User: A lone methionine sits on a strand in the site of interest of this target, a thioesterase domain-containing protein from Mycolicibacterium mucogenicum.

The target sequence is: MASSTLAIEVLQQRYDDAVTATNGLGIAARLLEFSPGRLTVTASLDRFVRPGGTIPGPVQVTLVDGLSWLLLVAHMPEGADAYTTDMSVQFLRAVPLGEVTATLVIERLGSSRAVVTTVIAPLQDPDHAIAHLVLGFALRGNRPSS

The starting 79-residue minibinder is: MDDEYLYSINIREDPDELDDEDSQAKFPVEIFVADDGGGITKETVEKIKKELLEKMEKKKPTSLFEVFLLLLEIMYRIF

Predicted structure:
Amino acid sequence: MASSTLAIEVLQQRYDDAVTATNGLGIAARLLEFSPGRLTVTASLDRFVRPGGTIPGPVQVTLVDGLSWLLLVAHMPEGADAYTTDMSVQFLRAVPLGEVTATLVIERLGSSRAVVTTVIAPLQDPDHAIAHLVLGFALRGNRPSS
Amino acid sequence: MDDEYLYSINIREDPDELDDEDSQAKFPVEIFVADDGGGITKETVEKIKKELLEKMEKKKPTSLFEVFLLLLEIMYRIF
Repeated sequence: MASSTLAIEVLQQRYDDAVTATNGLGIAARLLEFSPGRLTVTASLDRFVRPGGTIPGPVQVTLVDGLSWLLLVAHMPEGADAYTTDMSVQFLRAVPLGEVTATLVIERLGSSRAVVTTVIAPLQDPDHAIAHLVLGFALRGNRPSS
Repeated sequence: MDDEYLYSINIREDPDELDDEDSQAKFPVEIFVADDGGGITKETVEKIKKELLEKMEKKKPTSLFEVFLLLLEIMYRIF
């Protein structure tokens, strides 16, 4: 019976290192499931709550950008990189306090471009998505020289 | 029930051509508000766009993520 070839603990450590390297701009997340082209995590955005009790929706983009990078480079040669070139985000519902899940899917991974989609939902209410994100990337070190 | 705060943000790096020295031409930003119970008004959207353009002109961001961080700073202050 085949299983994932990449240990989720290795990906978790890689993500934790990347968050540390961003000087506090990164958002901690716990990786729940990893398979080819797909990553599910949980995270809390509570530290971004404003005095009025709301969490600004665009903080979700910060979370997803870092996780999209992780998912992409996990499918690319060592030393390759990805740079965000497009974002399209639908903010469907207010961000609740407590944990949310983010489910990321590689929709395309070509030699020079990639697209990752994400659905974010409350951990305790997974059928009620709070945001949909589509992030586009330019890739480095994953394309043949021309 | 539970339709709230529907709005969208679209930012992308303008293509490859550098005929234009205008920095806002490199990162066009669109913010749309759907009228189904959102908490953001057209006046607020225009204020956000104006402030973002001003910050982009001063900071001259070189990546889409930097543009997004400027937008987040503005929206965090407003919301």

How do they fit together?

Model: The starting design has no reliably predicted placement on the target. All structures and outcomes here are computed, not measured. Each trial alters the best binder so far, the incumbent, and is compared with it.

User: Is binding preserved with S8N+E13P+F65M, in the binder's first strand and second helix?

Model: The old residues have no contacts to rely on, and predicted binding is essentially preserved. The variant is no more clearly placed, so the starting design remains the incumbent.

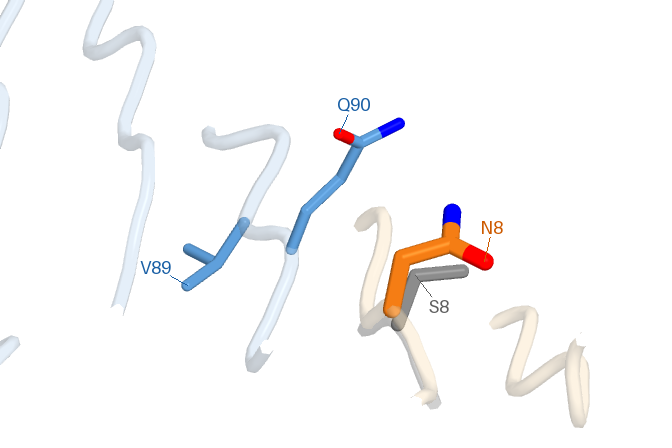
S8N is shown near target Val89 and Gln90, with the old side chain gray, the new one orange and target residues blue. The close-ups each come from a single predicted structure, whose polar contacts are dashed; the text goes by what most predictions agree on, which may be fewer bonds.

User: Is S8R alone an upgrade?

Model: Ser8 has no established partner, and the prediction is a downgrade. Arginine adds length and positive charge, but without a dependable complex the cause is unclear.

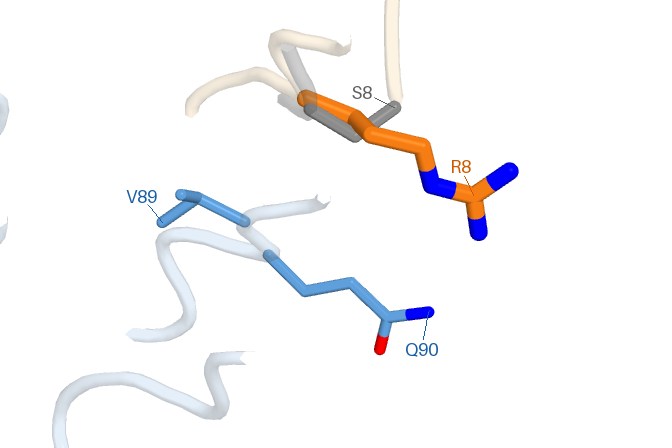
S8R is shown near target Val89 and Gln90.

User: After I9S+E13D+L64V+F68L, again at strand and helix positions with unknown contacts, how well does it bind?

Model: Less well, by prediction. Every side chain shrinks, which may remove useful nonpolar surface, but the placement stays uncertain and no single substitution can be blamed.

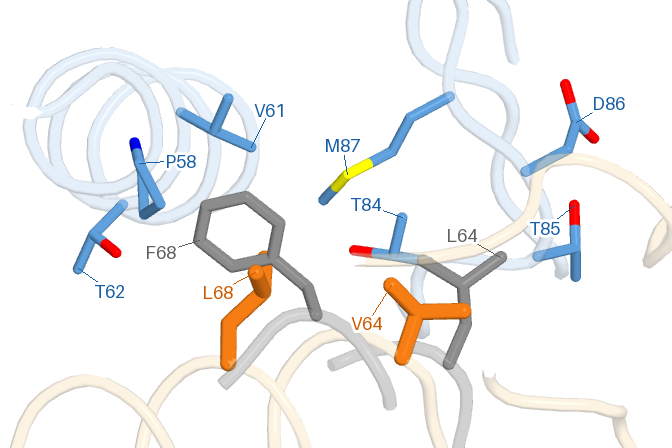
F68L and L64V are shown with target Pro58, Val61, Thr62 and Thr84 through Met87.

User: Does binding survive R77K, in the second helix?

Model: Arg77 has no defined target contact, and modelled binding is about the same. Lysine keeps the positive charge and leaves the placement unresolved. The incumbent stays.

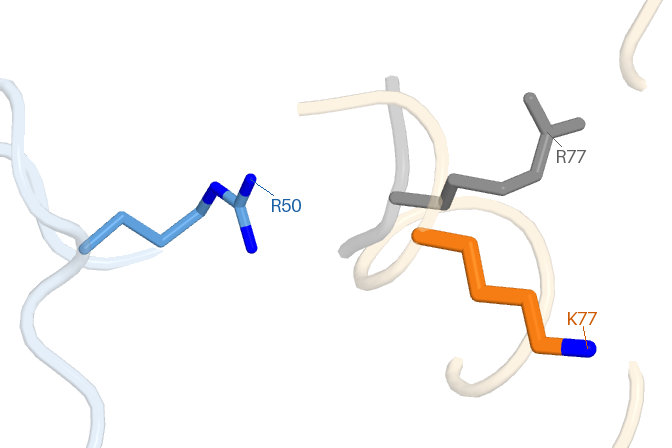
R77K is shown near target Arg50.

User: Is Y7I, in the first strand, an improvement?

Model: What Tyr7 touches is unknown at this stage. The prediction is a step down: isoleucine suits strands, but it lacks the aromatic ring, and no convincing complex emerges.

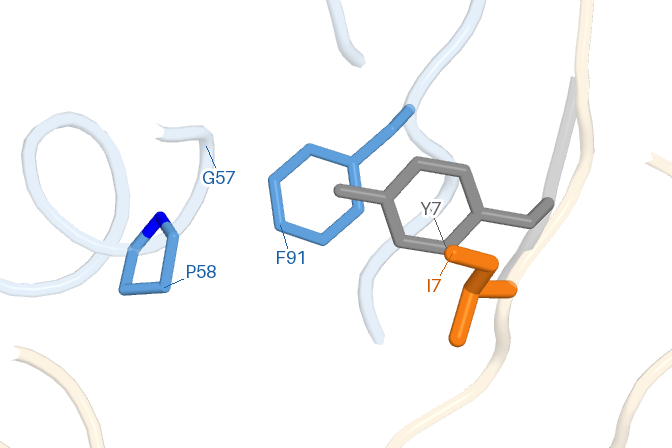
Y7I is shown with target Gly57, Pro58 and Phe91.

User: How does the binder fare with Y7F, which keeps that ring?

Model: Probably less well than the incumbent, the predictions say. Ring loss therefore cannot explain both results. Both substitutions remove the hydroxyl, though these uncertain structures suggest no role for it.

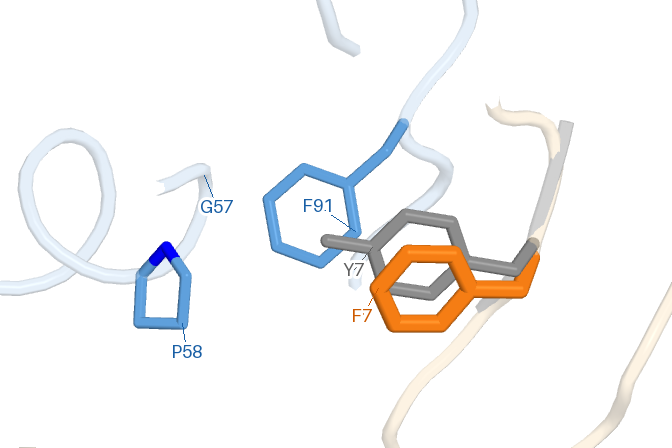
Y7F is shown with target Gly57, Pro58 and Phe91.

User: Is binding preserved with E13D+D16P+Y76F, spanning strand, loop and helix?

Model: None of the old residues has a known partner. Predicted binding is reduced, and the binder still finds no definite position, so contacts offer no explanation.

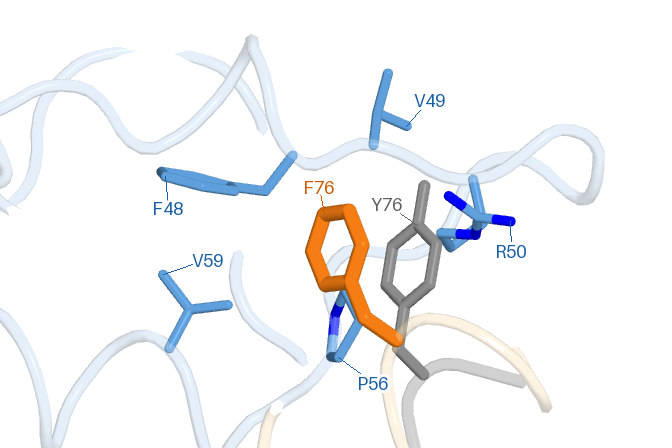
Y76F is shown with target Phe48, Val49, Arg50, Pro56 and Val59.

User: Is E13D an upgrade by itself?

Model: No, a computed downgrade, with no trustworthy contacts before or after. Aspartate keeps the charge but is shorter and less suited to strands. It may have contributed to both earlier losses that included it.

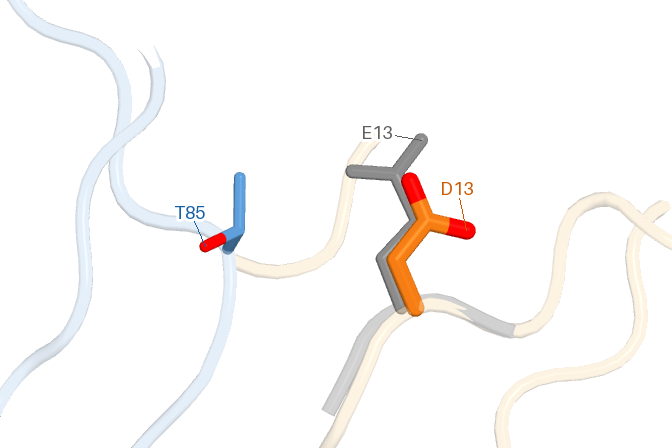
E13D is shown near target Thr85.

User: How well does it bind after E13V+L64D+F65H+F79W?

Model: Starting again from undefined contacts, it is expected to bind less well. Putting a charge in place of nonpolar Leu64 could be costly, but the substitutions come together and the arrangement remains doubtful.

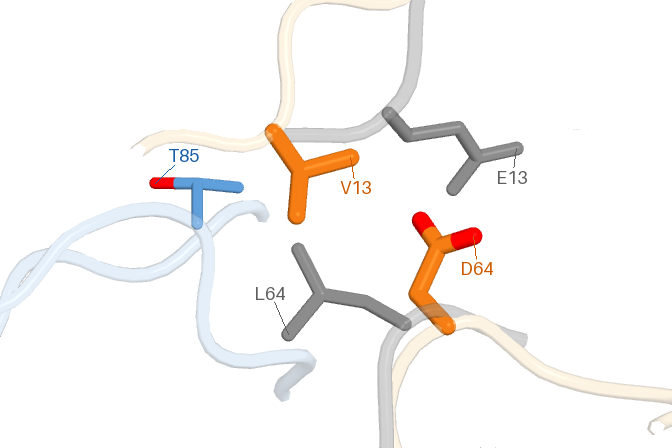
L64D and E13V are shown with target Thr85, with the old binder laid onto the new pose.

User: Does binding hold up with G39E, at a loop glycine with no established contact?

Model: It is preserved and greatly improved in the prediction, making this the new incumbent. The binder now has a credible placement, with its Glu39 against the target's Thr54. Glutamate offers reach and a less flexible backbone than glycine, and either might help settle the loop, although that contact hardly explains so large a gain.

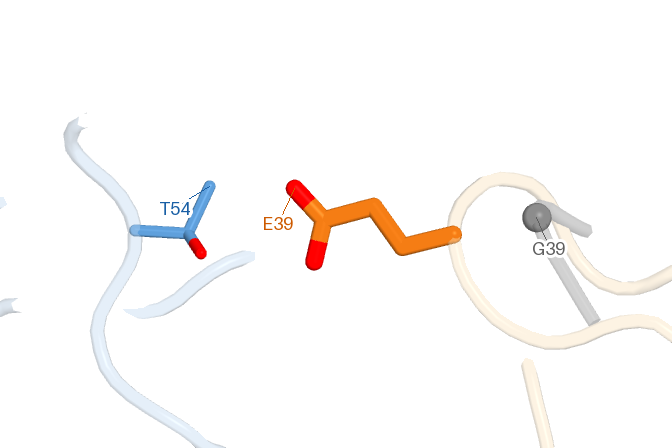
G39E is shown with target Thr54.

User: Is L6I an upgrade?

Model: The binder's Leu6 hydrogen-bonds, main chain to main chain, with target Phe91 and rests against Leu92 and Arg93. The prediction is more of a sidegrade, so leucine stays. Ile6 keeps all those contacts, plausibly because strand pairing uses the backbone and the side chains are similar in size and greasiness.

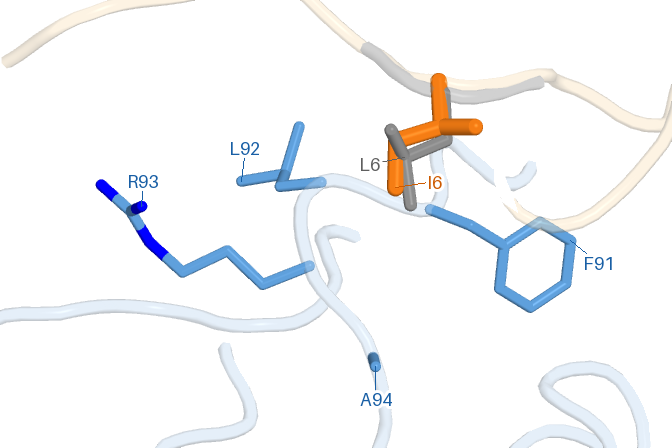
L6I is shown with target Phe91, Leu92, Arg93 and Ala94.

User: After E39S, replacing the glutamate beside target Thr54, how well does it bind?

Model: Less well, according to the prediction. Ser39 keeps no lasting hold on the target, and the binder's Leu6 also loses touch with target Arg93. Since both glycine and serine trail glutamate, its length or charge probably matters beyond simply replacing glycine.

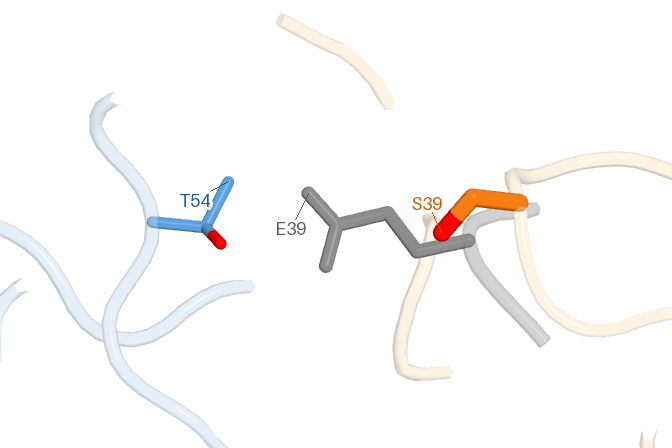
E39S is shown with target Thr54.

User: Is binding preserved with D16P+D19I+F65T+Y76M?

Model: The binder's Asp16 and Asp19, in a loop and the second strand, make no stable target contact. Its Phe65 lies against target Asp65, while its Tyr76 meets target Phe48, Arg50 and Pro56, with a backbone hydrogen bond to Arg50. Predicted binding is preserved and improved, and the whole set enters the incumbent.

Pro16 and Ile19 still do not engage the target, and Thr65 only grazes target Asp65 and Thr84. Met76 keeps the contacts with Phe48 and Pro56 and the hydrogen bond, but no longer leans on Arg50. A small polar residue may suit the acidic neighbor better than phenylalanine, or the distant substitutions may steady the fold; their effects cannot be separated.

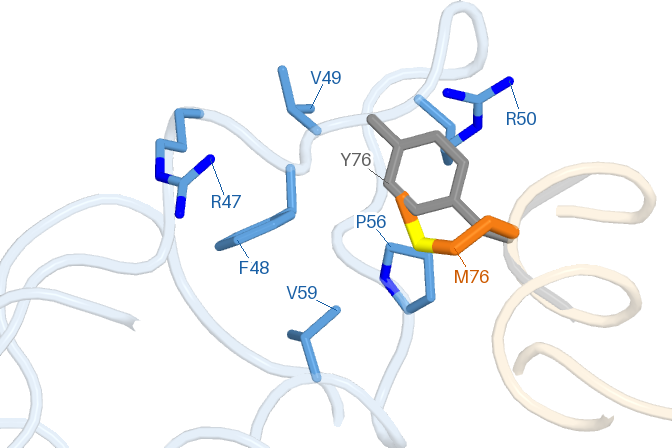
Y76M is shown with target Arg47, Phe48, Val49, Arg50, Pro56 and Val59.

User: Is L6Q+I11H+F68L+M76F an upgrade?

Model: The binder's Leu6 pairs with target Phe91 beside Leu92 and Arg93, and its Ile11 both pairs with and rests on target Met87. Its Phe68 covers target Pro58, Val61 and Met87, while its Met76 sits by Phe48, Pro56 and Arg50. The prediction is a large downgrade.

The complex can no longer be modelled reliably. More polar strand residues and a smaller residue at 68 plausibly weaken the nonpolar cluster, especially around target Met87, but no substitution is tested alone.

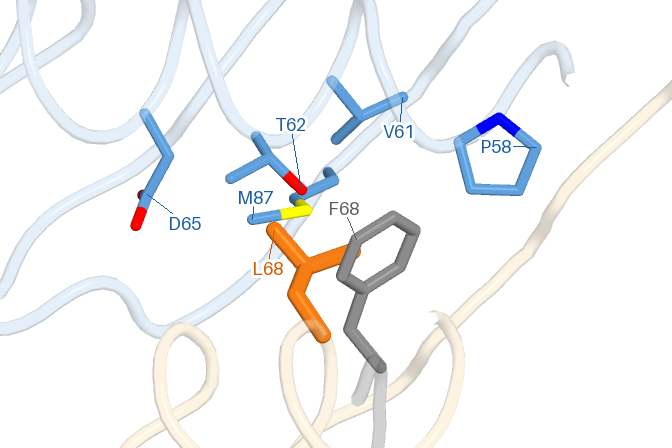
F68L is shown with target Pro58, Val61, Thr62, Asp65 and Met87.

User: After S23V+M75F+F79L, how well does it bind?

Model: The binder's Ser23, in the third strand, has no persistent target contact. Its helical Met75 touches target Pro58, and its terminal Phe79 touches target Pro56. The variant is predicted to bind better and becomes the incumbent.

Val23 remains out of contact, and Phe75 and Leu79 keep the same partners, so the contacts do not explain the gain. Aromatic rings often stack well on proline, and valine favors strands, but the credit belongs to the set.

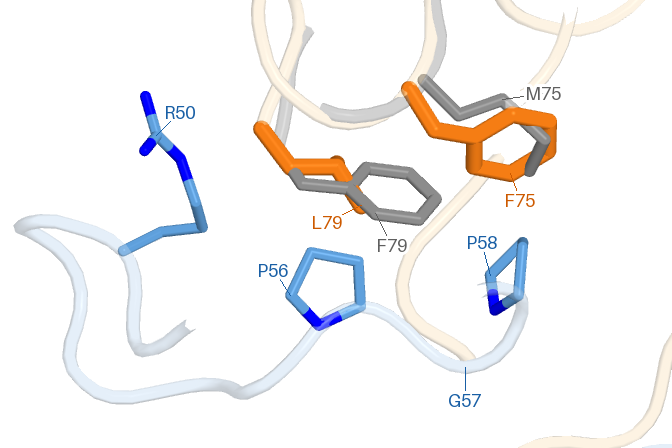
F79L and M75F are shown with target Arg50, Pro56, Gly57 and Pro58.

User: Does binding survive L72Y, in the second helix?

Model: The binder's Leu72 nestles against target Pro58 and Val59. Predicted binding is reduced, so leucine stays. Tyr72 keeps Val59 and reaches target Leu25 but loses Pro58, suggesting that the longer, polar-tipped ring fits this nonpolar spot less well.

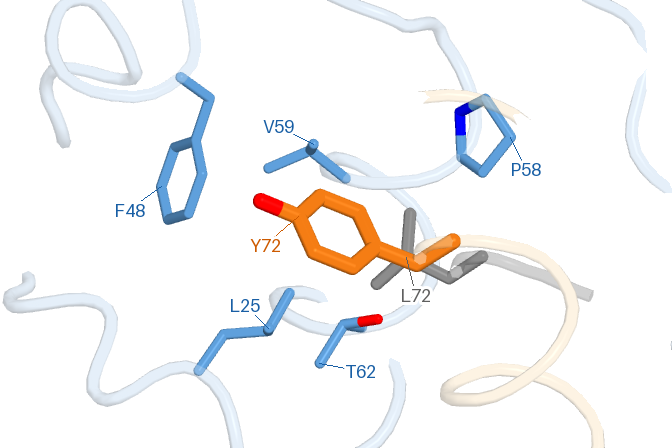
L72Y is shown with target Leu25, Phe48, Pro58, Val59 and Thr62.

User: Is S8K an upgrade?

Model: In the incumbent, Ser8 touches target Gln90. Yes, it is a predicted upgrade, and it is kept. Lys8 still lies against Gln90, perhaps covering more of it, and the binder's Leu79 gains contact with target Arg50 far away. Arginine here fared worse, though in the unplaced starting design, so the results support no general preference for length or positive charge.

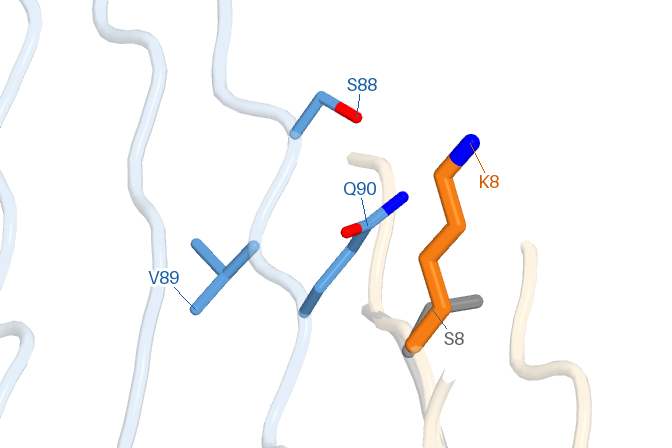
S8K is shown with target Ser88, Val89 and Gln90.

User: Which design comes out best overall?

Model: The one carrying S8K+D16P+D19I+S23V+G39E+F65T+M75F+Y76M+F79L. Its predicted binding is far better than the start's, and its interface is modelled with confidence.

Its sequence is: MDDEYLYKINIREDPPELIDEDVQAKFPVEIFVADDGGEITKETVEKIKKELLEKMEKKKPTSLTEVFLLLLEIFMRIL

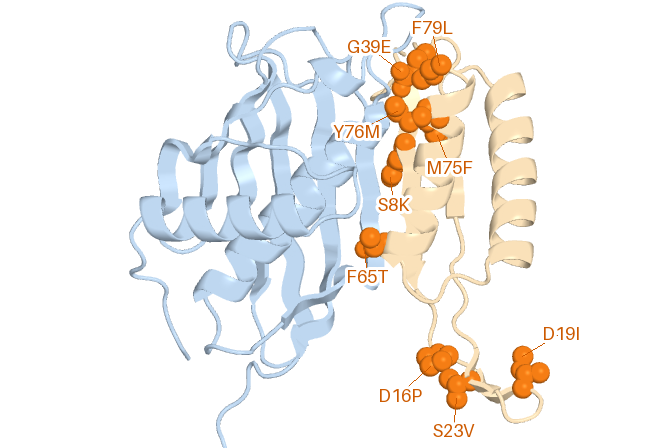
The whole final complex is shown with the target pale blue, the binder pale orange and side chains that differ from the start as orange spheres.

User: What does this target want from a binder?

Model: The predictions favor a strand paired with the target's own, beside a helix that covers a nonpolar patch. Along the strand, the binder's Leu6 and Tyr7 form backbone hydrogen bonds with target Phe91, Ile9 with Val89, Ile11 with Met87 and Glu13 with Thr85. Leucine or isoleucine serves at 6, and nonpolar side chains at 9 and 11 meet target Phe91 and Met87. The binder's polar Lys8, Asn10 and Arg12 face target Gln90, Ser88 and Asp86, respectively.

On the helix and its tail, the predictions favor nonpolar side chains that fit. The binder's Leu64 lies along target Thr84 to Asp86, its Phe68, Leu72 and Phe75 surround target Pro58, and its Met76 and Leu79 meet target Arg50 and Pro56. In the loop they favor glutamate at 39, the substitution with the largest gain, which in the best design touches target Pro56 and hydrogen-bonds to the backbone of Gly57.

They disfavor glycine or serine at 39 and tyrosine at 72. With less certainty, they also argue against replacing Tyr7, shortening Glu13, or making positions 6 and 11 polar while shrinking Phe68, since that evidence comes from unsettled complexes or grouped substitutions.